A binder for this site on a Zn peptidase from Syntrophomonadaceae faces a mixed chemical surface. Short strands present aromatic and aliphatic side chains close to acidic ones, and the neighbouring loops are rich in proline and other nonpolar residues. The binder has to cover the oily patches while accommodating the charges beside them.

The target sequence is: MAFDILRLFATRGNTMLEMYKIAERENIDIEWQDFIPPVRGIYWAPTGIPPVIWLDKSLEHNHRLLRCVMAEELGHHFTTAGNCLCRTYFNYRDRLNVSRAEYRALRWAAEYLIPKRRLQKALRAGNDTLWGLAELFDVTEEMMKFRLGLMKCT

The starting design, a 69-residue minibinder, is: MSPEERARLEAEYKRNRPYLERKVERARRAFERAGGDSPRYRRALRQYALQQIALEVYVGDYEDRAAAS

Computed backbone of the complex, before any changes:
């Protein structure tokens, strides 16, 4: 497991390495699990226990999706008031709270993976297709579409 | 949602929900057996929490899709 993760860092550049360094610094354990769709990752930070990020094992074969899922789980950590919101995850029937928390986490991930300055530079250089931008930043098209939507709101 | 798509979603749910429920029950029994003072206890607690969350997310996603049609 640890060697496989390091190999991914070497082939995908420093963003995955940076995210694993962030998790270590934040005392977040990372564990791989088999999930049934639609679950791809879970962030859990209960009171009194170190946080854990669970990642779906199938992600090791889809590096762009892995980067996006990992960034979103870190987004939950940084945009959520830790322990209280982790209890909310046990009750997903609260649609409003889940939706707002998910949006904040996704926004954090999008801005982390696709920094505003670099996106503006790419656009000025003539990169204007969704597929091309997603390839340039090594993210899913869905992530890039979300990120571009954030630019219109400013 | 077409009637065919709805039938497919329901069939999938009827297969997957009991499977996830069995995983929760297995994890619950392992947690109850683990005792309160060991690395085994902490692993069992995490696995029990994981399976409960995974079941809850799956059920909620199905209910959202069923309600949207």
């Amino acid at each position: 497991m640890a060697f496989d993760i390091l190999r991914l860092f070497a082939t995908r550049g420093n963003t995955m390495l940076e995210m694993y360094k962030i998790a270590e610094r934040e005392n977040i354990d990372i564990e791989w699990q088999d999930f049934i769709p639609p679950v791809r990752g879970i962030y859990w930070a209960p009171t009194g226990i170190p946080p854990v990020i669970w990642l779906d094992k199938s992600l090791e074969h889809n590096h762009r999706l892995l980067r996006c899922v990992m960034a979103e789980e870190l987004g939950h950590h940084f945009t959520t008031a830790g322990n209280c919101l982790c209890r909310t995850y046990f009750n997903y029937r609260d649609r409003l709270n889940v939706s707002r928390a998910e949006y904040r986490a996704l926004r954090w991930a999008a801005e982390y993976l696709i920094p505003k300055r670099r996106l503006q530079k790419a656009l000025r250089a003539g990169n204007d297709t969704l597929w091309g931008l997603a390839e340039l930043f090594d993210v899913t098209e869905e992530m890039m579409k979300f990120r571009l939507g954030l630019m219109k709101c400013t | 949602m077409s009637p065919e798509e709805r039938a497919r979603l329901e069939a999938e749910y009827k297969r997957n929900r009991p499977y996830l429920e069995r995983k929760v029950e297995r994890a619950r029994r392992a947690f109850e057996r683990a005792g309160g003072d060991s690395p085994r206890y902490r692993r069992a607690l995490r696995q029990y929490a994981l399976q409960q969350i995974a079941l809850e997310v799956y059920v909620g996603d199905y209910e959202d899709r069923a309600a949207a049609s």

All structures and binding outcomes here are computer predictions, not measurements.

The binder's first helix rests against the target's Ile36, while its second lies across the strands and reaches the loop at Pro38 and Val39. Each candidate is made from the best design so far, initially this starting design, and compared with it.

The first candidate is R46Y. The binder's Arg46 lies against the target's Asp29 and Val52 and forms salt bridges with Asp29 and Glu31. The mutation is predicted to be strongly affinity-reducing. No reliable bound arrangement emerges, plausibly because a rigid, neutral ring cannot replace a flexible cation beside these acids.

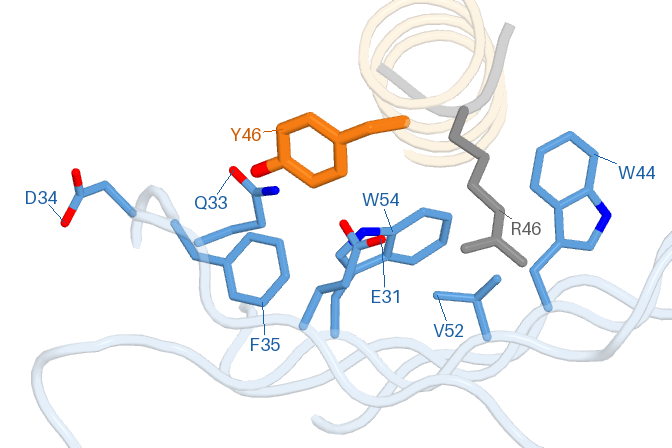
R46Y near the target's Glu31, Trp44 and Val52, with the old side chain gray, the new one orange and target residues blue. Here and below, any dashes link polar atoms that lie close in one sampled model; the discussion ignores those that don't recur across predictions.

R46N/I53Q changes the same arginine along with the binder's Ile53, which sits on the target's Ile42 and Trp44. The result is expected to be a far looser binder than the best design so far. The model cannot place it with confidence. Lost charge pairing and lost hydrophobic contact could both contribute.

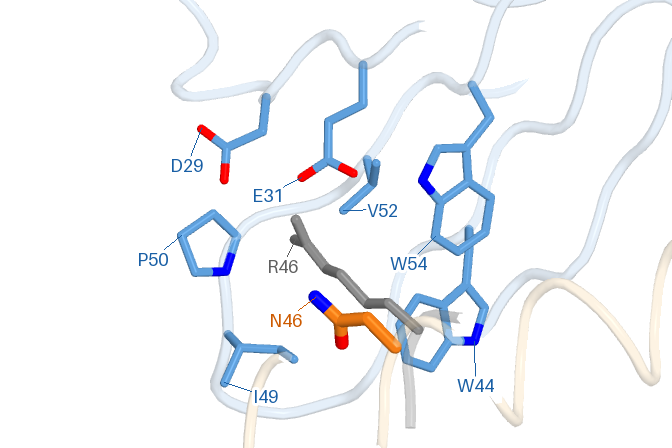
R46N beside the target's Asp29, Glu31 and Val52.

L50H replaces a binder leucine nestled against the target's Gln33, Phe35 and Trp54. The variant's modelled hold on the target is much looser. With no dependable complex to inspect, the inference is that a polar imidazole ring suits this largely aromatic patch poorly.

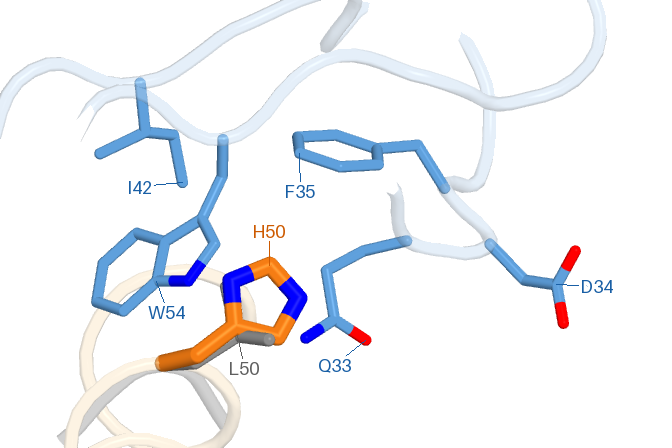
L50H with the target's Gln33, Phe35 and Trp54.

R46Q/E63D pairs another replacement of the salt-bridging arginine with a change at the binder's Glu63, which has no lasting contact with the target. With these mutations, predicted affinity falls. Gln46 leans on the target's Trp44 without the salt bridges, and Asp63 remains unengaged, so the missing charge is the likelier cause.

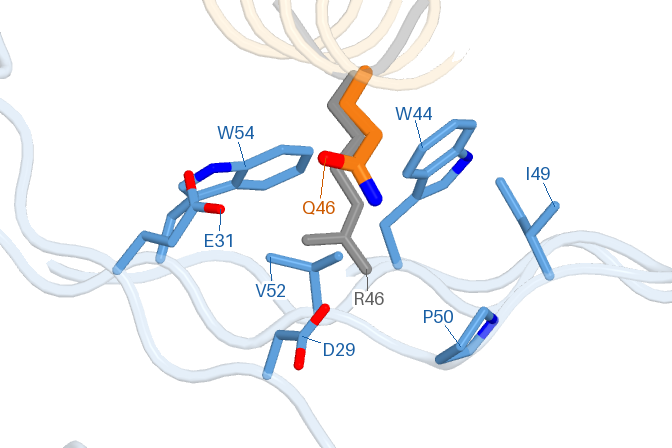
R46Q among the target's Asp29, Glu31 and Trp44.

V57A trims a binder valine that contacts the target's Val39. The variant is predicted to perform on par with the best design so far, and it is not kept. Ala57 only grazes the target's Val39, Thr88 and Phe90, suggesting that valine's extra methyl groups contribute little.

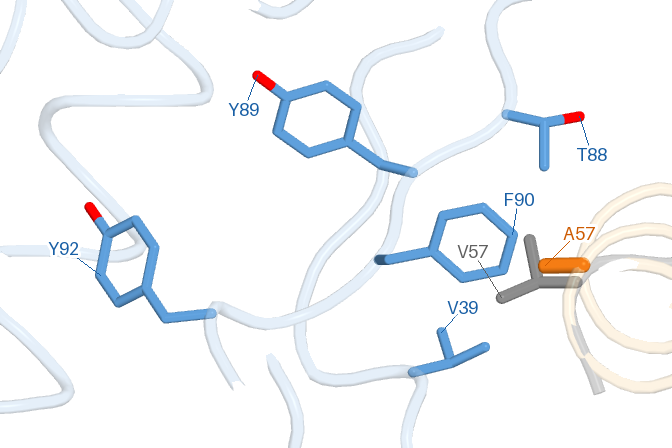
V57A near the target's Val39, Thr88 and Phe90.

Y19P alters the binder's first helix, where Tyr19 rests on the target's Ile36. The computed effect is a large loss of affinity, and the binder finds no convincing position. Proline removes the aromatic contact and cannot donate a backbone hydrogen bond, so it may also distort the helix.

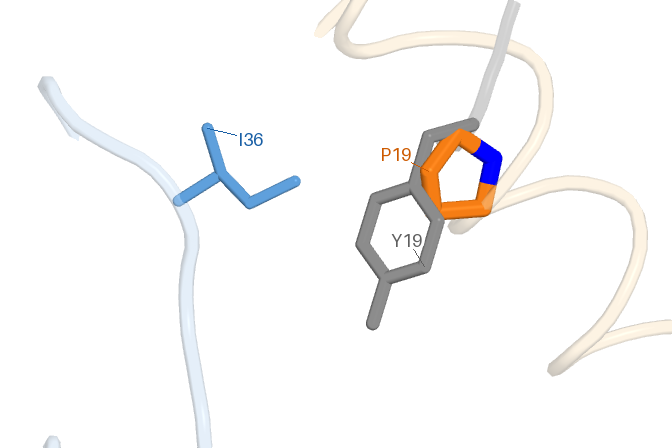
Y19P beside the target's Ile36.

I53Y puts an aromatic ring where the binder's isoleucine meets the target's Ile42 and Trp44. The resulting binder is predicted to be looser than the best design so far. Tyr53 keeps Ile42 but gives up Trp44, which the binder's Arg46 now touches. The longer, flatter side chain probably fits this spot less well.

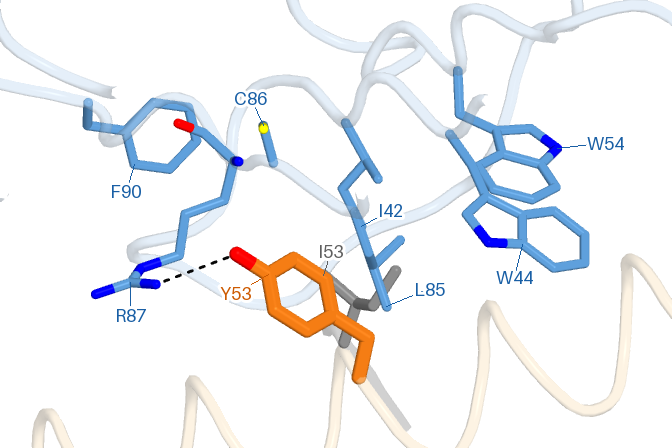
I53Y with the target's Ile42, Trp44 and Leu85.

K23L/E63N changes the binder's Lys23, which just brushes the target's Asp34, and the unengaged Glu63. The expected hold is neither firmer nor looser, so neither mutation is carried forward. Leu23 and Asn63 make no sustained target contact, as fits positions at the margin of the interface.

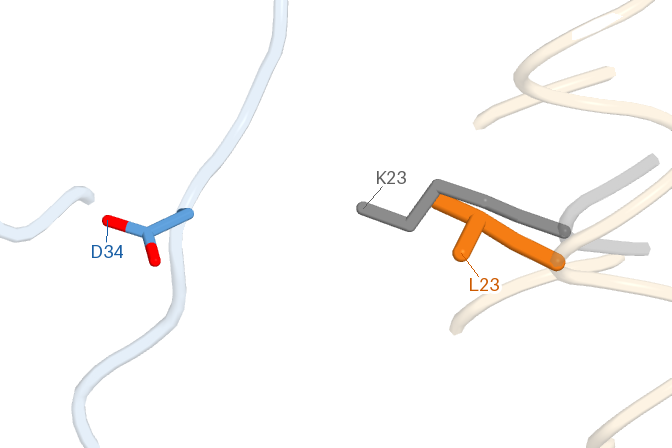
K23L near the target's Asp34.

R46N now appears alone, replacing the arginine paired with the target's Asp29 and Glu31. Predicted affinity falls. Asn46 makes only glancing contacts with Glu31 and nearby hydrophobic residues, apparently too short and lacking the charge to do arginine's job. The loss is smaller than with R46N/I53Q, which suggests that Gln53 carried a cost of its own.

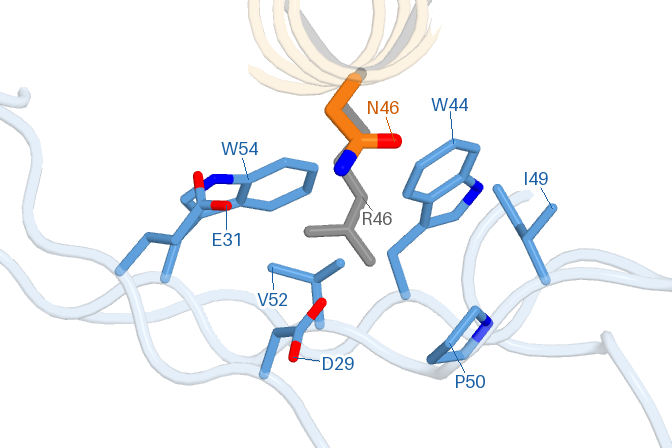
R46N facing the target's Glu31, Trp44, Val52 and Trp54.

D64E lengthens an acidic binder side chain that has no regular partner on the target. The variant performs about as well as the best design so far in the prediction, and it is not adopted. Glu64 skims the target's Leu96 and Asn97, probably too lightly to matter.

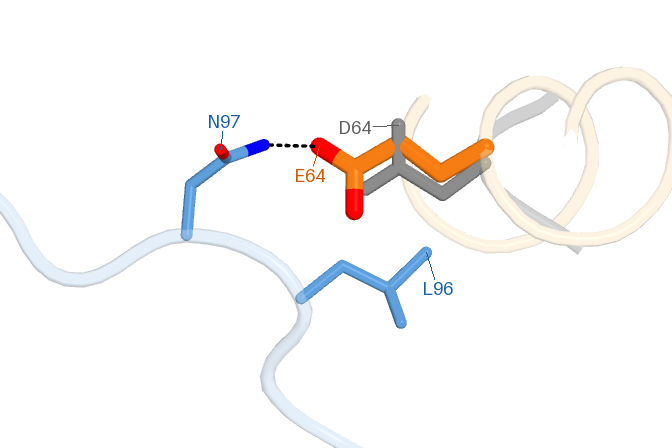
D64E near the target's Leu96 and Asn97, with the old binder overlaid on the new pose.

R46Y/L50R replaces both the arginine by the target's acids and the leucine against its Gln33, Phe35 and Trp54. The pair is predicted to be strongly affinity-reducing, and no trustworthy complex results. R46Y alone already has this effect, so the cost of Arg50 is unknown, but a positive charge there evidently offers no rescue.

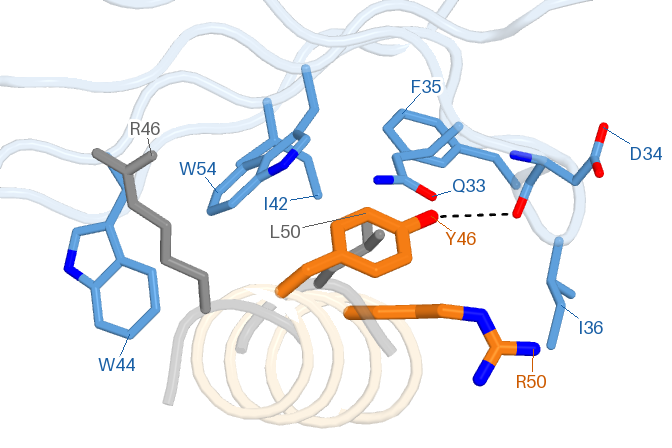
R46Y/L50R with the target's Gln33, Phe35, Trp44 and Trp54.

L45Q/R46K changes the binder's Leu45, in slight contact with the target's Ile49, and exchanges the salt-bridging arginine for lysine. The result is a tighter predicted binder and becomes the best design so far. Lys46 pairs with the target's Glu31 and lies against Trp44, while Gln45 lightly touches Trp44 and Ile49. Keeping the positive charge probably preserves the attraction to the acids, but the gain cannot be assigned to either mutation alone.

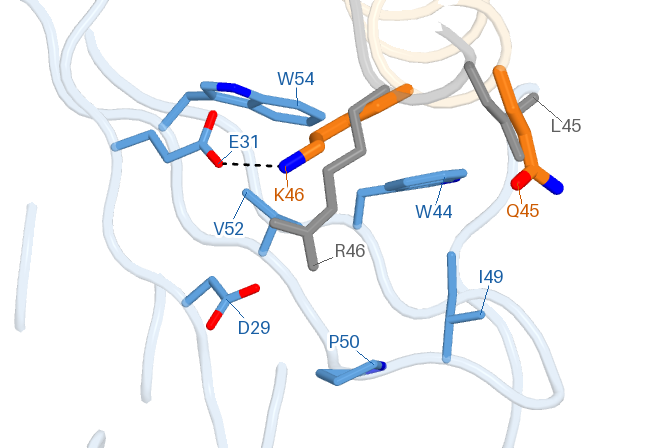
L45Q/R46K by the target's Asp29, Glu31, Trp44 and Ile49.

On this new background, Y19W/E63T enlarges the binder's ring on the target's Ile36 and replaces Glu63, which now grazes the target's Arg95. The modelled hold is looser. Trp19 still rests on Ile36, and Thr63 has no stable contact. These small differences do not explain the loss or show which mutation causes it.

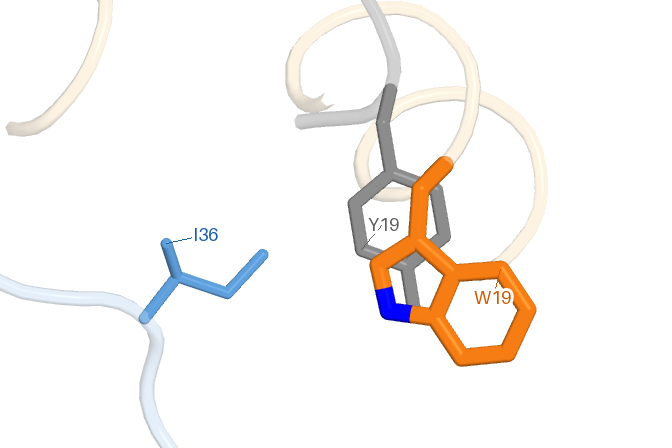
Y19W against the target's Ile36.

Q45E gives a negative charge to the binder's glutamine at the edge of the target's Trp44 and Ile49. Computed affinity falls. The binder shifts, and Glu45 retains only a faint touch on Ile49, although Lys46 gains a salt bridge to the target's Asp29. A carboxylate may be unwelcome beside nonpolar residues on an already acidic surface.

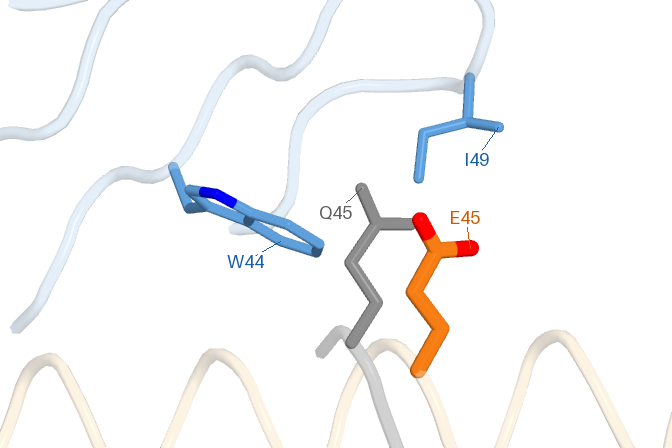
Q45E beside the target's Trp44 and Ile49.

I53W places a bulky indole where the binder's isoleucine covers the target's Ile42 and Trp44. The variant is predicted to perform worse than the best design so far. Trp53 keeps those partners and reaches the target's Leu85. The binder moves, bringing its Glu56 onto Leu85 and its Val57 onto the target's Arg87. As with tyrosine, a large ring seems to fit less well, despite the added contacts here.

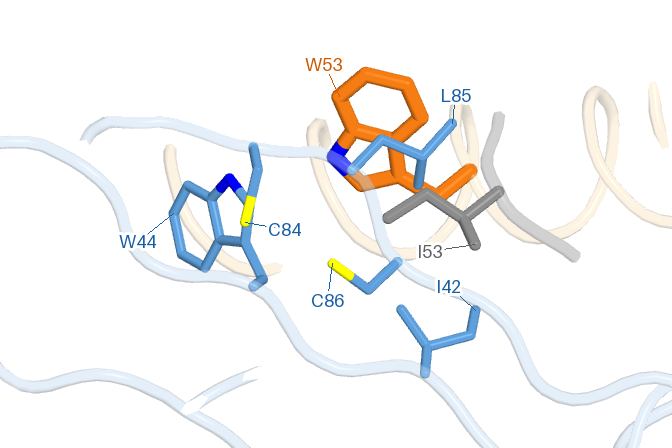
I53W with the target's Ile42, Trp44 and Leu85.

E56D shortens a binder glutamate that has no persistent target contact. The change is predicted to be affinity-neutral and is left behind. Asp56 settles against the target's Tyr92, a contact that apparently adds little.

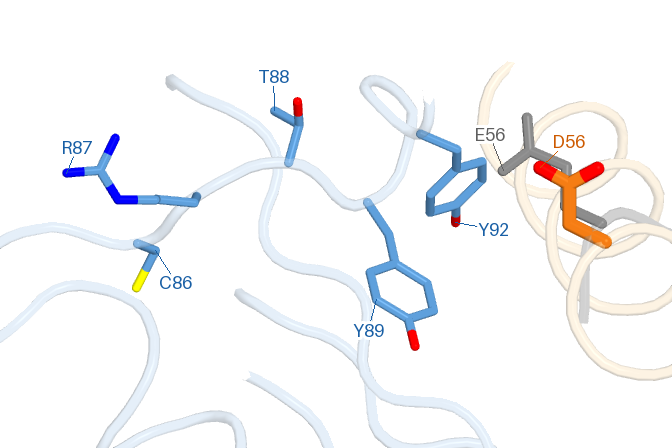
E56D near the target's Arg87, Tyr89 and Tyr92.

K46E/V57T reverses the charge of the binder's lysine at the target's Glu31 and Trp44, and adds a hydroxyl where its valine meets the target's Val39. The outcome is a far looser predicted binder. In a shifted complex, Glu46 still touches Trp44 but sits close to the like-charged Glu31. Thr57 contacts the target's Val39 and Tyr89 and hydrogen-bonds to Arg87, while the binder's Ile53 reaches Leu85. Charge repulsion is the likeliest cause, though the mutations are not tested separately.

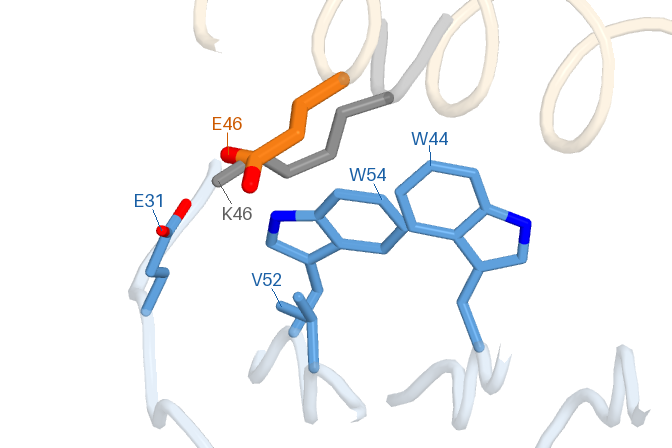
K46E facing the target's Glu31 and Trp44.

A54G/D61E removes the binder's methyl group against the target's Phe35 and lengthens its aspartate on the target's Pro38. The expected hold is looser. Gly54 loses Phe35 and hardly reaches the target's Val39 and Ile42, while Glu61 keeps Pro38 and adds Tyr89. Glycine may leave a gap and destabilize the helix, but Glu61 could share responsibility.

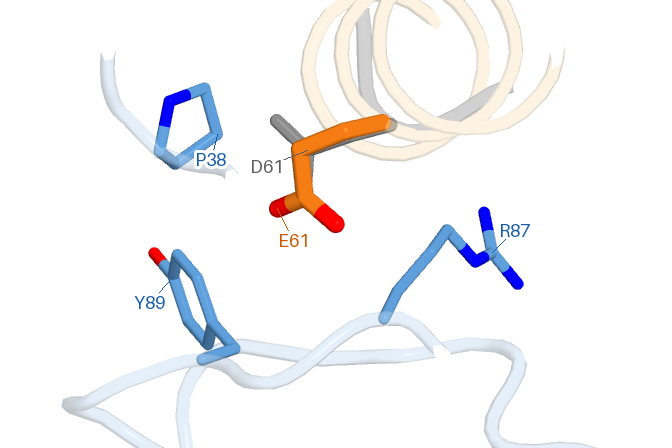
D61E by the target's Pro38, Arg87 and Tyr89, with the old binder overlaid on the new pose.

L50V shortens the binder's leucine against the target's Gln33, Phe35 and Trp54. Predicted affinity rises, and this becomes the best design so far. Val50 keeps the same partners as the binder shifts. Lys46 leaves the target's Trp44, meets Val52 and adds a salt bridge to Asp29. A smaller side chain that is still nonpolar may let the helix seat more comfortably.

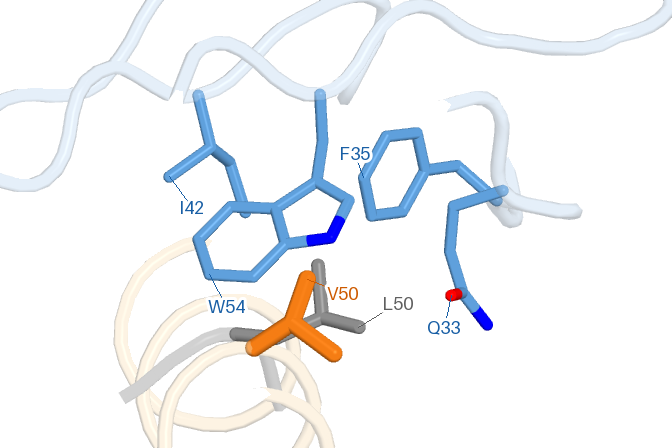
L50V with the target's Gln33, Phe35, Ile42 and Trp54.

The best design overall carries L45Q/R46K/L50V. It has a confidently modelled interface and is predicted to bind far better than the starting design.

Its sequence is: MSPEERARLEAEYKRNRPYLERKVERARRAFERAGGDSPRYRRAQKQYAVQQIALEVYVGDYEDRAAAS

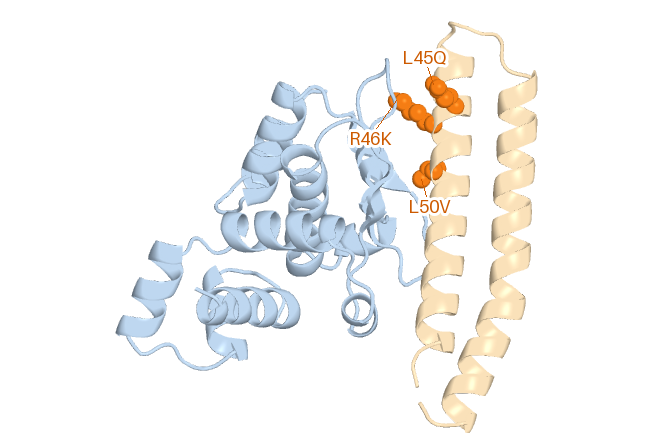
The final complex, with the target pale blue, the binder pale orange and side chains that differ from the start as orange spheres.

For this target, the predictions favor a positive charge at binder position 46, facing the target's Asp29 and Glu31, together with compact nonpolar side chains along the same helix. Lysine at 46 works well alongside a neutral Gln45, which joins the binder's Ala49 on the target's Trp44. Position 50 does best with valine against the target's Phe35 and Trp54, and position 53 with isoleucine on Ile42 and Trp44. The binder's Ala54 is worth keeping against Phe35. Its Asn16, Tyr19, Leu20 and Tyr58 gather around the target's Ile36, although of these only position 19 has been varied.

The predictions argue against neutral or acidic residues at 46, an acid at 45, histidine at 50, large rings at 53 and proline at 19. Binder positions 23, 56, 57, 63 and 64 tolerate some substitutions with no expected gain. Extra contacts alone are a poor guide here, and the models favor matching charge and side-chain size at the centre of the site.